# Shaping a minibinder against thioredoxin

The target is thioredoxin: MKLLKFKQNNCTPCKMVDQFIVEDLKTDADETLILFSGDKRADELAAKYGVMQTPTLVLVGDNEEVIDIVRGVGQAKIRGIFEKRGLI

The starting minibinder is: GPFPKSDKDLDPMQALTLFARISSLASSPEAAREARENGEVDRLRRLVARVKNPQARENLEAKLRRLEAQ

Backbone model:
Amino acid sequence: MKLLKFKQNNCTPCKMVDQFIVEDLKTDADETLILFSGDKRADELAAKYGVMQTPTLVLVGDNEEVIDIVRGVGQAKIRGIFEKRGLI
Amino acid sequence: GPFPKSDKDLDPMQALTLFARISSLASSPEAAREARENGEVDRLRRLVARVKNPQARENLEAKLRRLEAQ
Repeated sequence: MKLLKFKQNNCTPCKMVDQFIVEDLKTDADETLILFSGDKRADELAAKYGVMQTPTLVLVGDNEEVIDIVRGVGQAKIRGIFEKRGLI
Repeated sequence: GPFPKSDKDLDPMQALTLFARISSLASSPEAAREARENGEVDRLRRLVARVKNPQARENLEAKLRRLEAQ
């Protein structure tokens, strides 16, 4: 399993979630993917998983299947998907 | 733009292109105002309606409603 974190530059909700993950959970996602920054892979993965808002966390299995998605800034749901990944 | 004129559903990269444009408009109150006045928001709404994935479509529609409410 891998936990993917999709974000944008100049995104206040993204900064809030980053702060919560680092300071409260004391960890980070396996990959951070910045949209609309020239990184074609990040944009292609966002399209693949239907990511149409940021921040969005996507937990993918070893066969790239979607296990869970958390959209937005809700701390309880964010904690839950990090727990499912085994990072906390 | 890069969008077909037919009623054909939009593919995932076309949907992401809409997300990119809507995000750009959301970051500038002046650009958002101009887009409401020149018909671009109306055109975007019609394009978003053609997004096949229901969750992606709903997310983009919510973003457009915020642009319209400014």

Nothing here was measured: every structure and every effect on binding is a computed prediction.

## Helix 4 beside target M52 and Q53

The first variant makes the replacement A56W in binder helix 4, where alanine rests against target M52. A56W appears to impair predicted binding, so the starting design remains the current lead. The tryptophan still meets M52, and it also lies against target G50 and hydrogen-bonds to its backbone. These added contacts do not explain the setback.

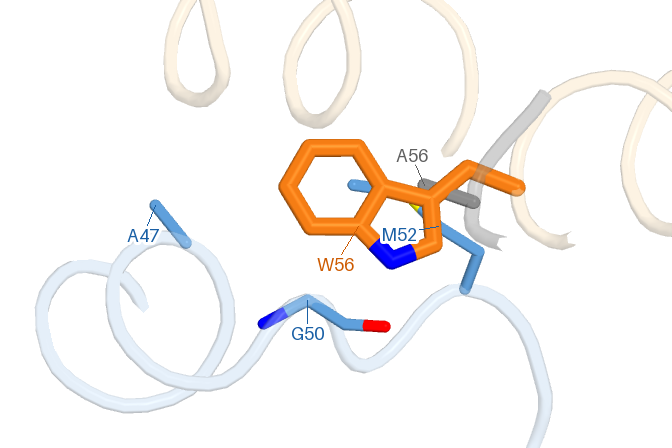
A56W with target A47, G50 and M52, showing the old side chain in gray, the new one in orange and target residues in blue. In every panel, a dashed line is a polar contact in that particular model; the description keeps to bonds found in a majority of the models.

One turn along the helix, L60H replaces another binder residue that leans on target M52. In predicted binding, the current lead has a large advantage. Histidine only grazes M52, and although binder S23 gains a hydrogen bond to target Q8, packing against target E44, A46 and Q53 is lost elsewhere. A polar ring probably suits the greasy methionine less well than leucine does.

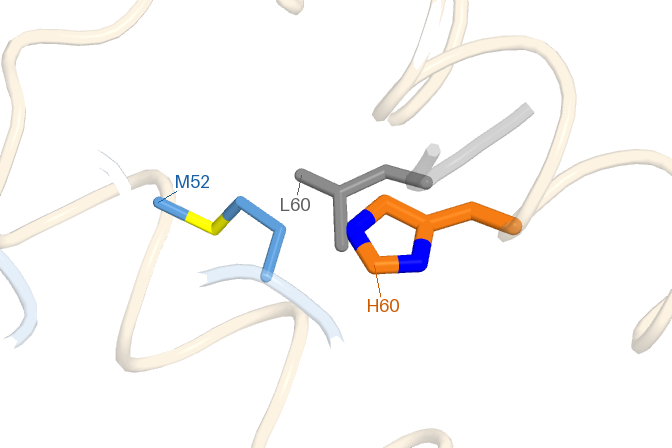
L60H beside target M52.

K63E reverses the charge of a binder lysine that lies against target Q53. The variant's predicted grip loosens sharply. It has no reliable placement on the target, so its contacts cannot be read, but a carboxylate may be a poor substitute for lysine's long chain and amino group.

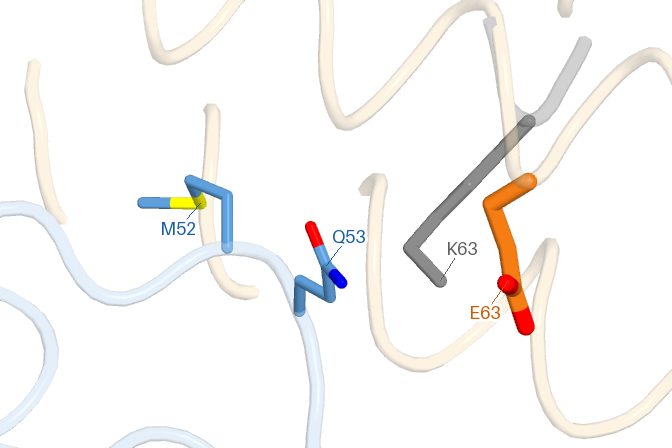
K63E with target M52 and Q53.

K63I trades the same lysine, the neighbor of target Q53, for a branched hydrocarbon. This appears to weaken modelled binding severely. Isoleucine leaves Q53 and only brushes target M52, while binder M13 loses touch with target E44. The side chain may lack the reach or polarity to engage this loop.

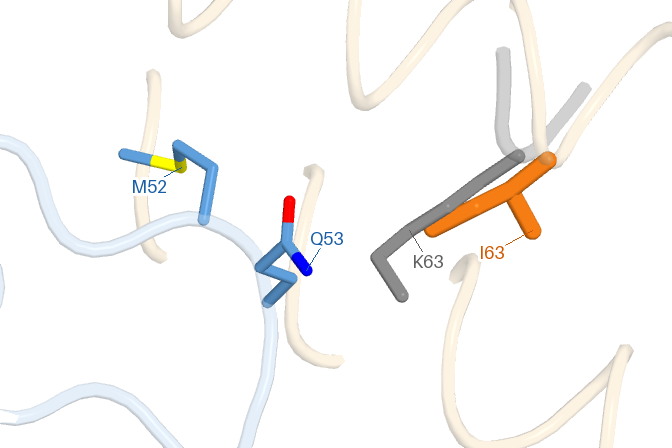
K63I near target M52 and Q53.

## The surface between target F36 and M52

In binder helix 1, F19L replaces an aromatic ring nestled among target F36, V51, M52 and Q53. The computed binding comparison strongly favors the current lead. No dependable bound arrangement emerges for the variant. Leucine is also hydrophobic, which suggests that the size and flat face of phenylalanine are what allow it to span these residues.

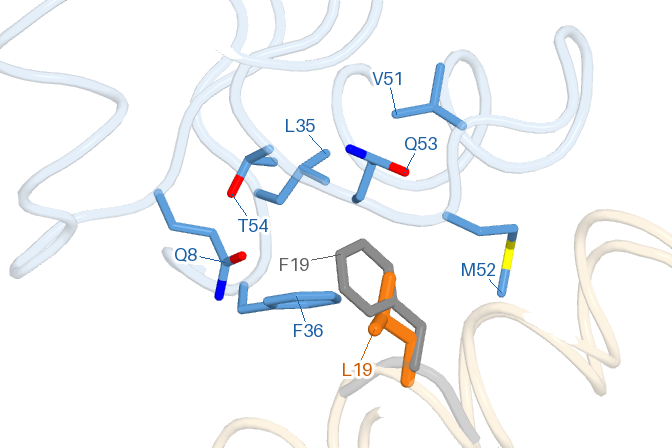
F19L among target Q8, L35, F36, V51, M52, Q53 and T54.

L16I moves the branch point of a binder side chain that touches target F36, D43, A46 and A47. The predicted grip neither tightens nor loosens appreciably, and the current lead keeps its leucine. Isoleucine retains target A46 and A47, gives up F36 and D43, and picks up M52. One set of hydrophobic contacts seems to compensate for the other.

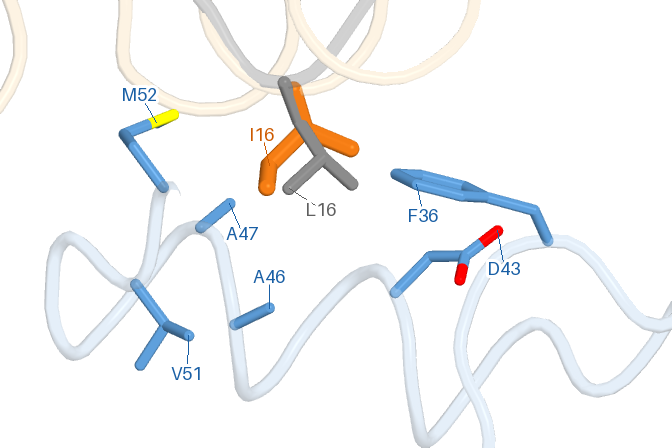
L16I with target F36, D43, A46, A47, V51 and M52.

Back on binder helix 4, K63M puts a flexible, uncharged chain in place of the lysine against target Q53. The replacement appears to impair predicted binding. Methionine makes only glancing contact with target M52, and binder M13 parts from target E44. Length alone apparently does not replace lysine, so its polar tip may matter.

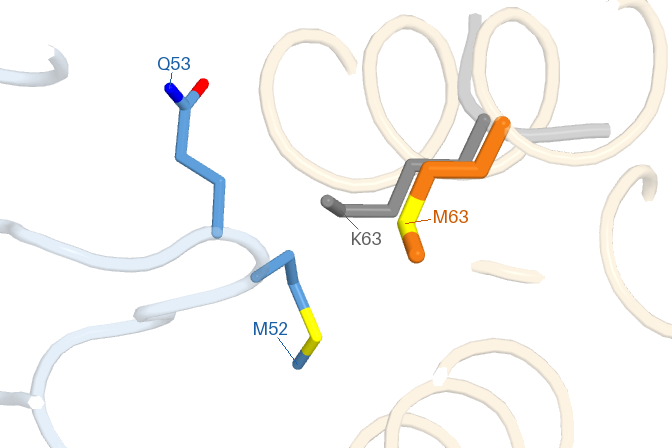
K63M alongside target M52 and Q53.

F19A strips away the binder ring that contacts target F36, V51, M52 and Q53, leaving a methyl group. The current lead wins on predicted binding by a wide margin. The variant cannot be placed with confidence. As with leucine, the likely problem is that a smaller side chain leaves this part of the interface underfilled.

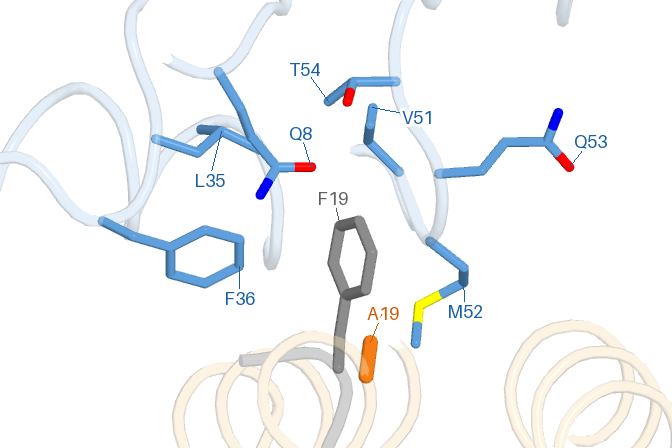
F19A amid target L35, F36, V51, M52 and Q53.

L16N introduces an amide where the binder's leucine meets target F36, D43, A46 and A47. The modelled grip becomes much looser, and the binder's position on the target is uncertain. Asparagine is not far from leucine in shape, so the probable cost is burying a polar group against an aromatic ring and alanine methyl groups.

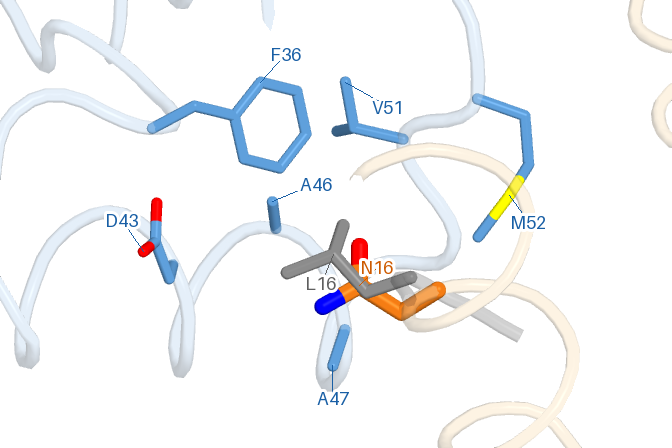
L16N with target F36, D43, A46, A47, V51 and M52.

## Along the target loop from G50 to Q53

A15W greatly enlarges a residue of binder helix 1 that only skims target M52. It appears to do severe harm to computed binding. No trustworthy complex is obtained. A lightly touching alanine does not necessarily have free space beside it, and the indole may crowd either the target loop or the binder's own helices.

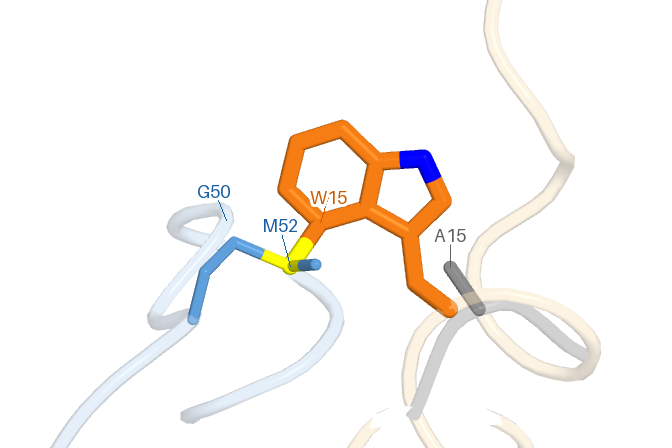
A15W next to target G50 and M52.

K63V places a short, branched side chain where the binder's lysine reaches target Q53. Set against this variant, the current lead is far ahead in predicted binding. The variant's binding mode is unresolved. Like isoleucine, valine has no polar group and branches close to the backbone, which may suit this helical site poorly.

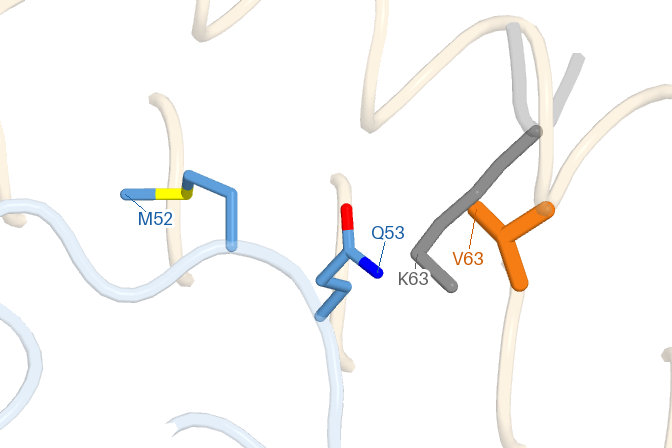
K63V with target M52 and Q53.

K63N exchanges that lysine beside target Q53 for a short, neutral amide. The expected grip stays about the same, and lysine is retained. Asparagine hydrogen-bonds to the backbone of target M52. Elsewhere, binder S23 bonds to target Q8 and meets target F36, binder N59 settles against target M52, and binder M13 loses target E44. Lysine and asparagine can both donate side-chain hydrogen bonds, which may set them apart from the other residues tried here.

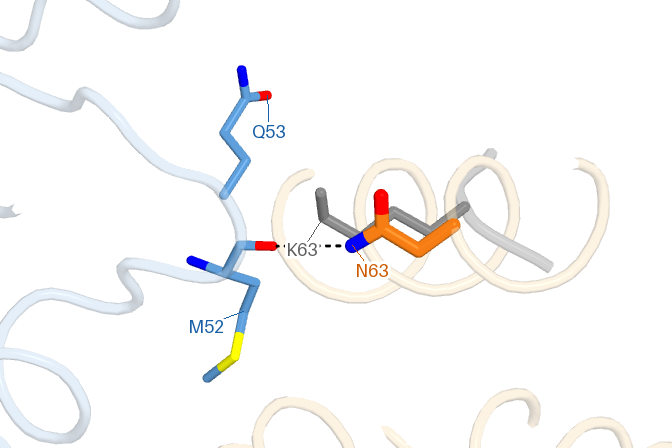
K63N beside target M52 and Q53.

N59E lengthens a residue in binder helix 4 and gives it a negative charge, where asparagine makes only faint contact with target M52, Q53 and R71. N59E appears to improve predicted binding, and this variant becomes the current lead. Glutamate lies against M52, hydrogen-bonds to Q53 and forms a salt bridge with R71 on a target strand. The extra methylene probably brings these partners within reach.

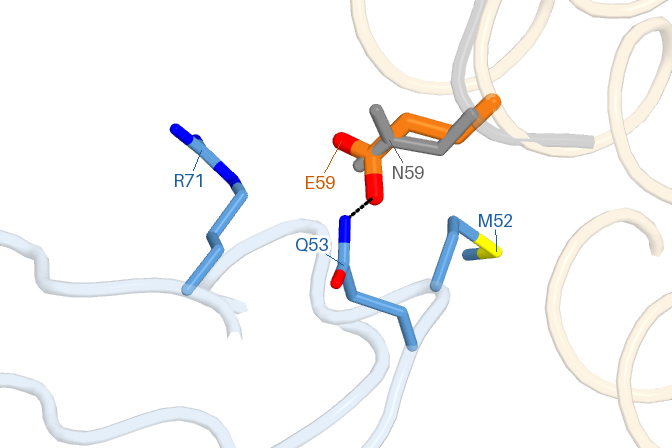
N59E with target M52, Q53 and R71.

## Helix 1 facing target F36 and A47

With binder E59 carried forward, A20L enlarges an alanine that sits against target F36. The variant's predicted grip loosens markedly. Leucine still contacts F36 but finds no new partner, and the neighboring binder F19 loses its contact with target V51. The added bulk may prop helix 1 away from the target and shift the phenylalanine.

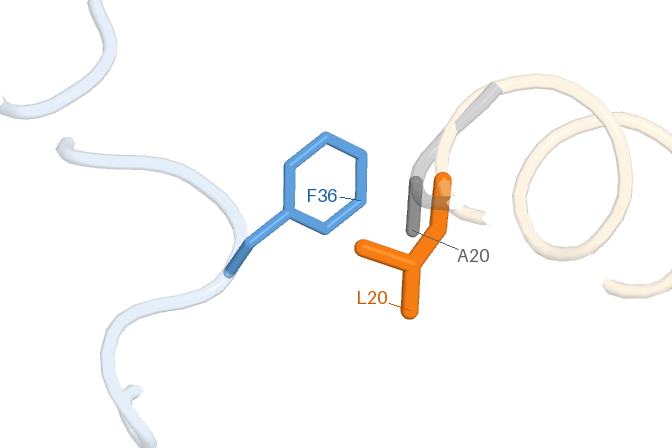
A20L beside target F36.

P12K replaces a proline early in binder helix 1 that rests on target A47. This appears to weaken modelled binding greatly, and no clear docking arrangement is found. Proline's compact ring may fit here while also shaping the start of the helix. Lysine would also bring a positive charge near target K48, although repulsion is only a possibility.

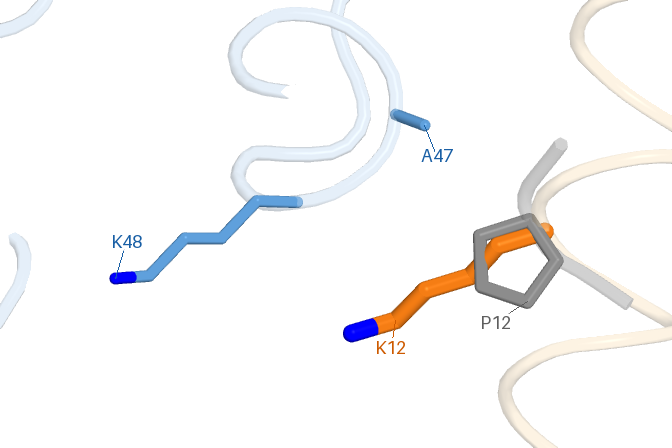
P12K near target A47 and K48.

S23T adds a methyl group to a binder serine that lightly brushes target Q8 and F36. In predicted binding, the advantage goes to the current lead. Threonine touches the same residues just as lightly, so the contacts offer no explanation for the difference.

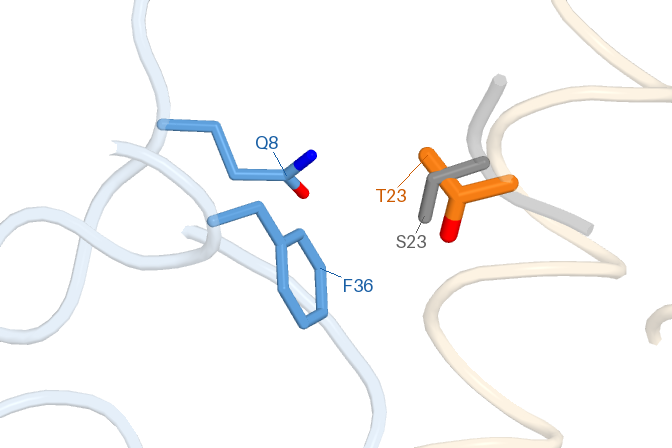
S23T with target Q8 and F36.

L16K puts a positive charge where the binder's leucine lies among target F36, D43, A46 and A47. The computed binding comparison falls heavily in favor of the current lead. The variant has no convincing position on the target. Acidic target D43 and E44 are nearby, but taken with the isoleucine and asparagine variants, this suggests that the site needs a nonpolar side chain more than a complementary charge.

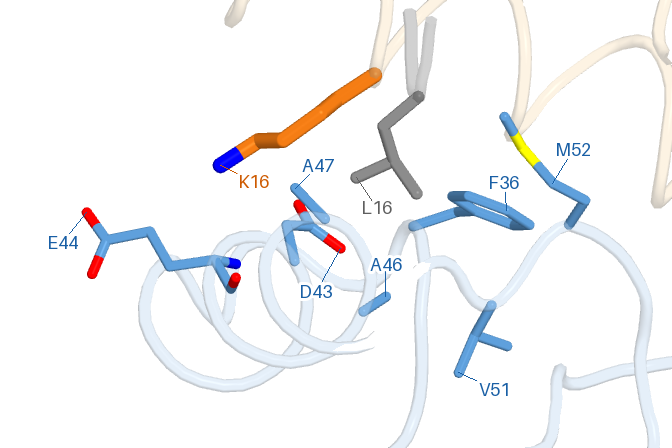
L16K among target F36, D43, E44, A46, A47, V51 and M52.

## Where the target loop meets R71

E59Q neutralizes the binder glutamate that leans on target M52, hydrogen-bonds to Q53 and forms a salt bridge with R71. The predicted grip tightens, and the variant becomes the current lead. Glutamine hydrogen-bonds to the backbone of target G50, M52 and Q53, lies against M52 and R71, and also hydrogen-bonds to R71. Binder L16 gains contact with target M52, as does binder F19 with target L35. Glutamine has the reach that asparagine lacks and, unlike glutamate, can donate hydrogen bonds as well as accept them. That fit to the backbone probably outweighs the lost salt bridge.

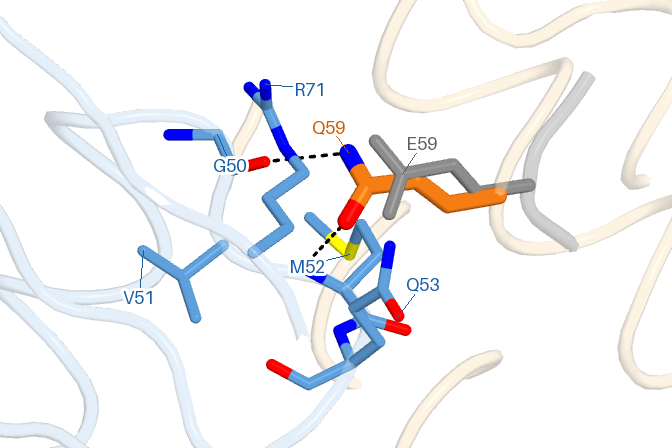
E59Q with target G50, V51, M52, Q53 and R71.

## The interface as a whole

The best design overall is the E59Q variant: GPFPKSDKDLDPMQALTLFARISSLASSPEAAREARENGEVDRLRRLVARVKNPQAREQLEAKLRRLEAQ

It differs from the starting design only by N59Q, reached by way of glutamate, and its predicted binding is far better.

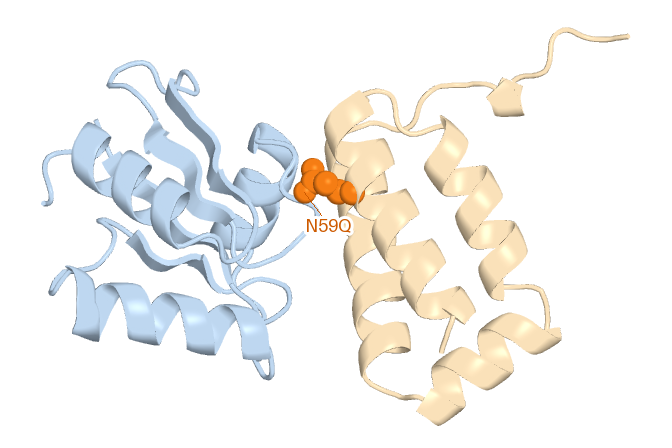
The whole final complex, with the target in pale blue, the binder in pale orange and the side chain that differs from the start as orange spheres.

The predictions favor a binder whose helix 1 covers target F36, A46, A47, V51 and M52 with closely fitting nonpolar side chains. Binder position 19 does best with phenylalanine rather than a smaller aliphatic residue. Position 16 accepts leucine or isoleucine, but fares badly with polar asparagine or charged lysine. Around these, the compact binder residues P12, A15, A20 and S23 are each preferred to the larger replacement tried.

On binder helix 4, the predictions favor alanine at 56 and leucine at 60 against target M52. Position 63 takes lysine or asparagine, while acidic and hydrophobic replacements are best avoided. At position 59 they favor glutamine, a neutral amide long enough to hydrogen-bond with both the backbone of the target loop and target R71.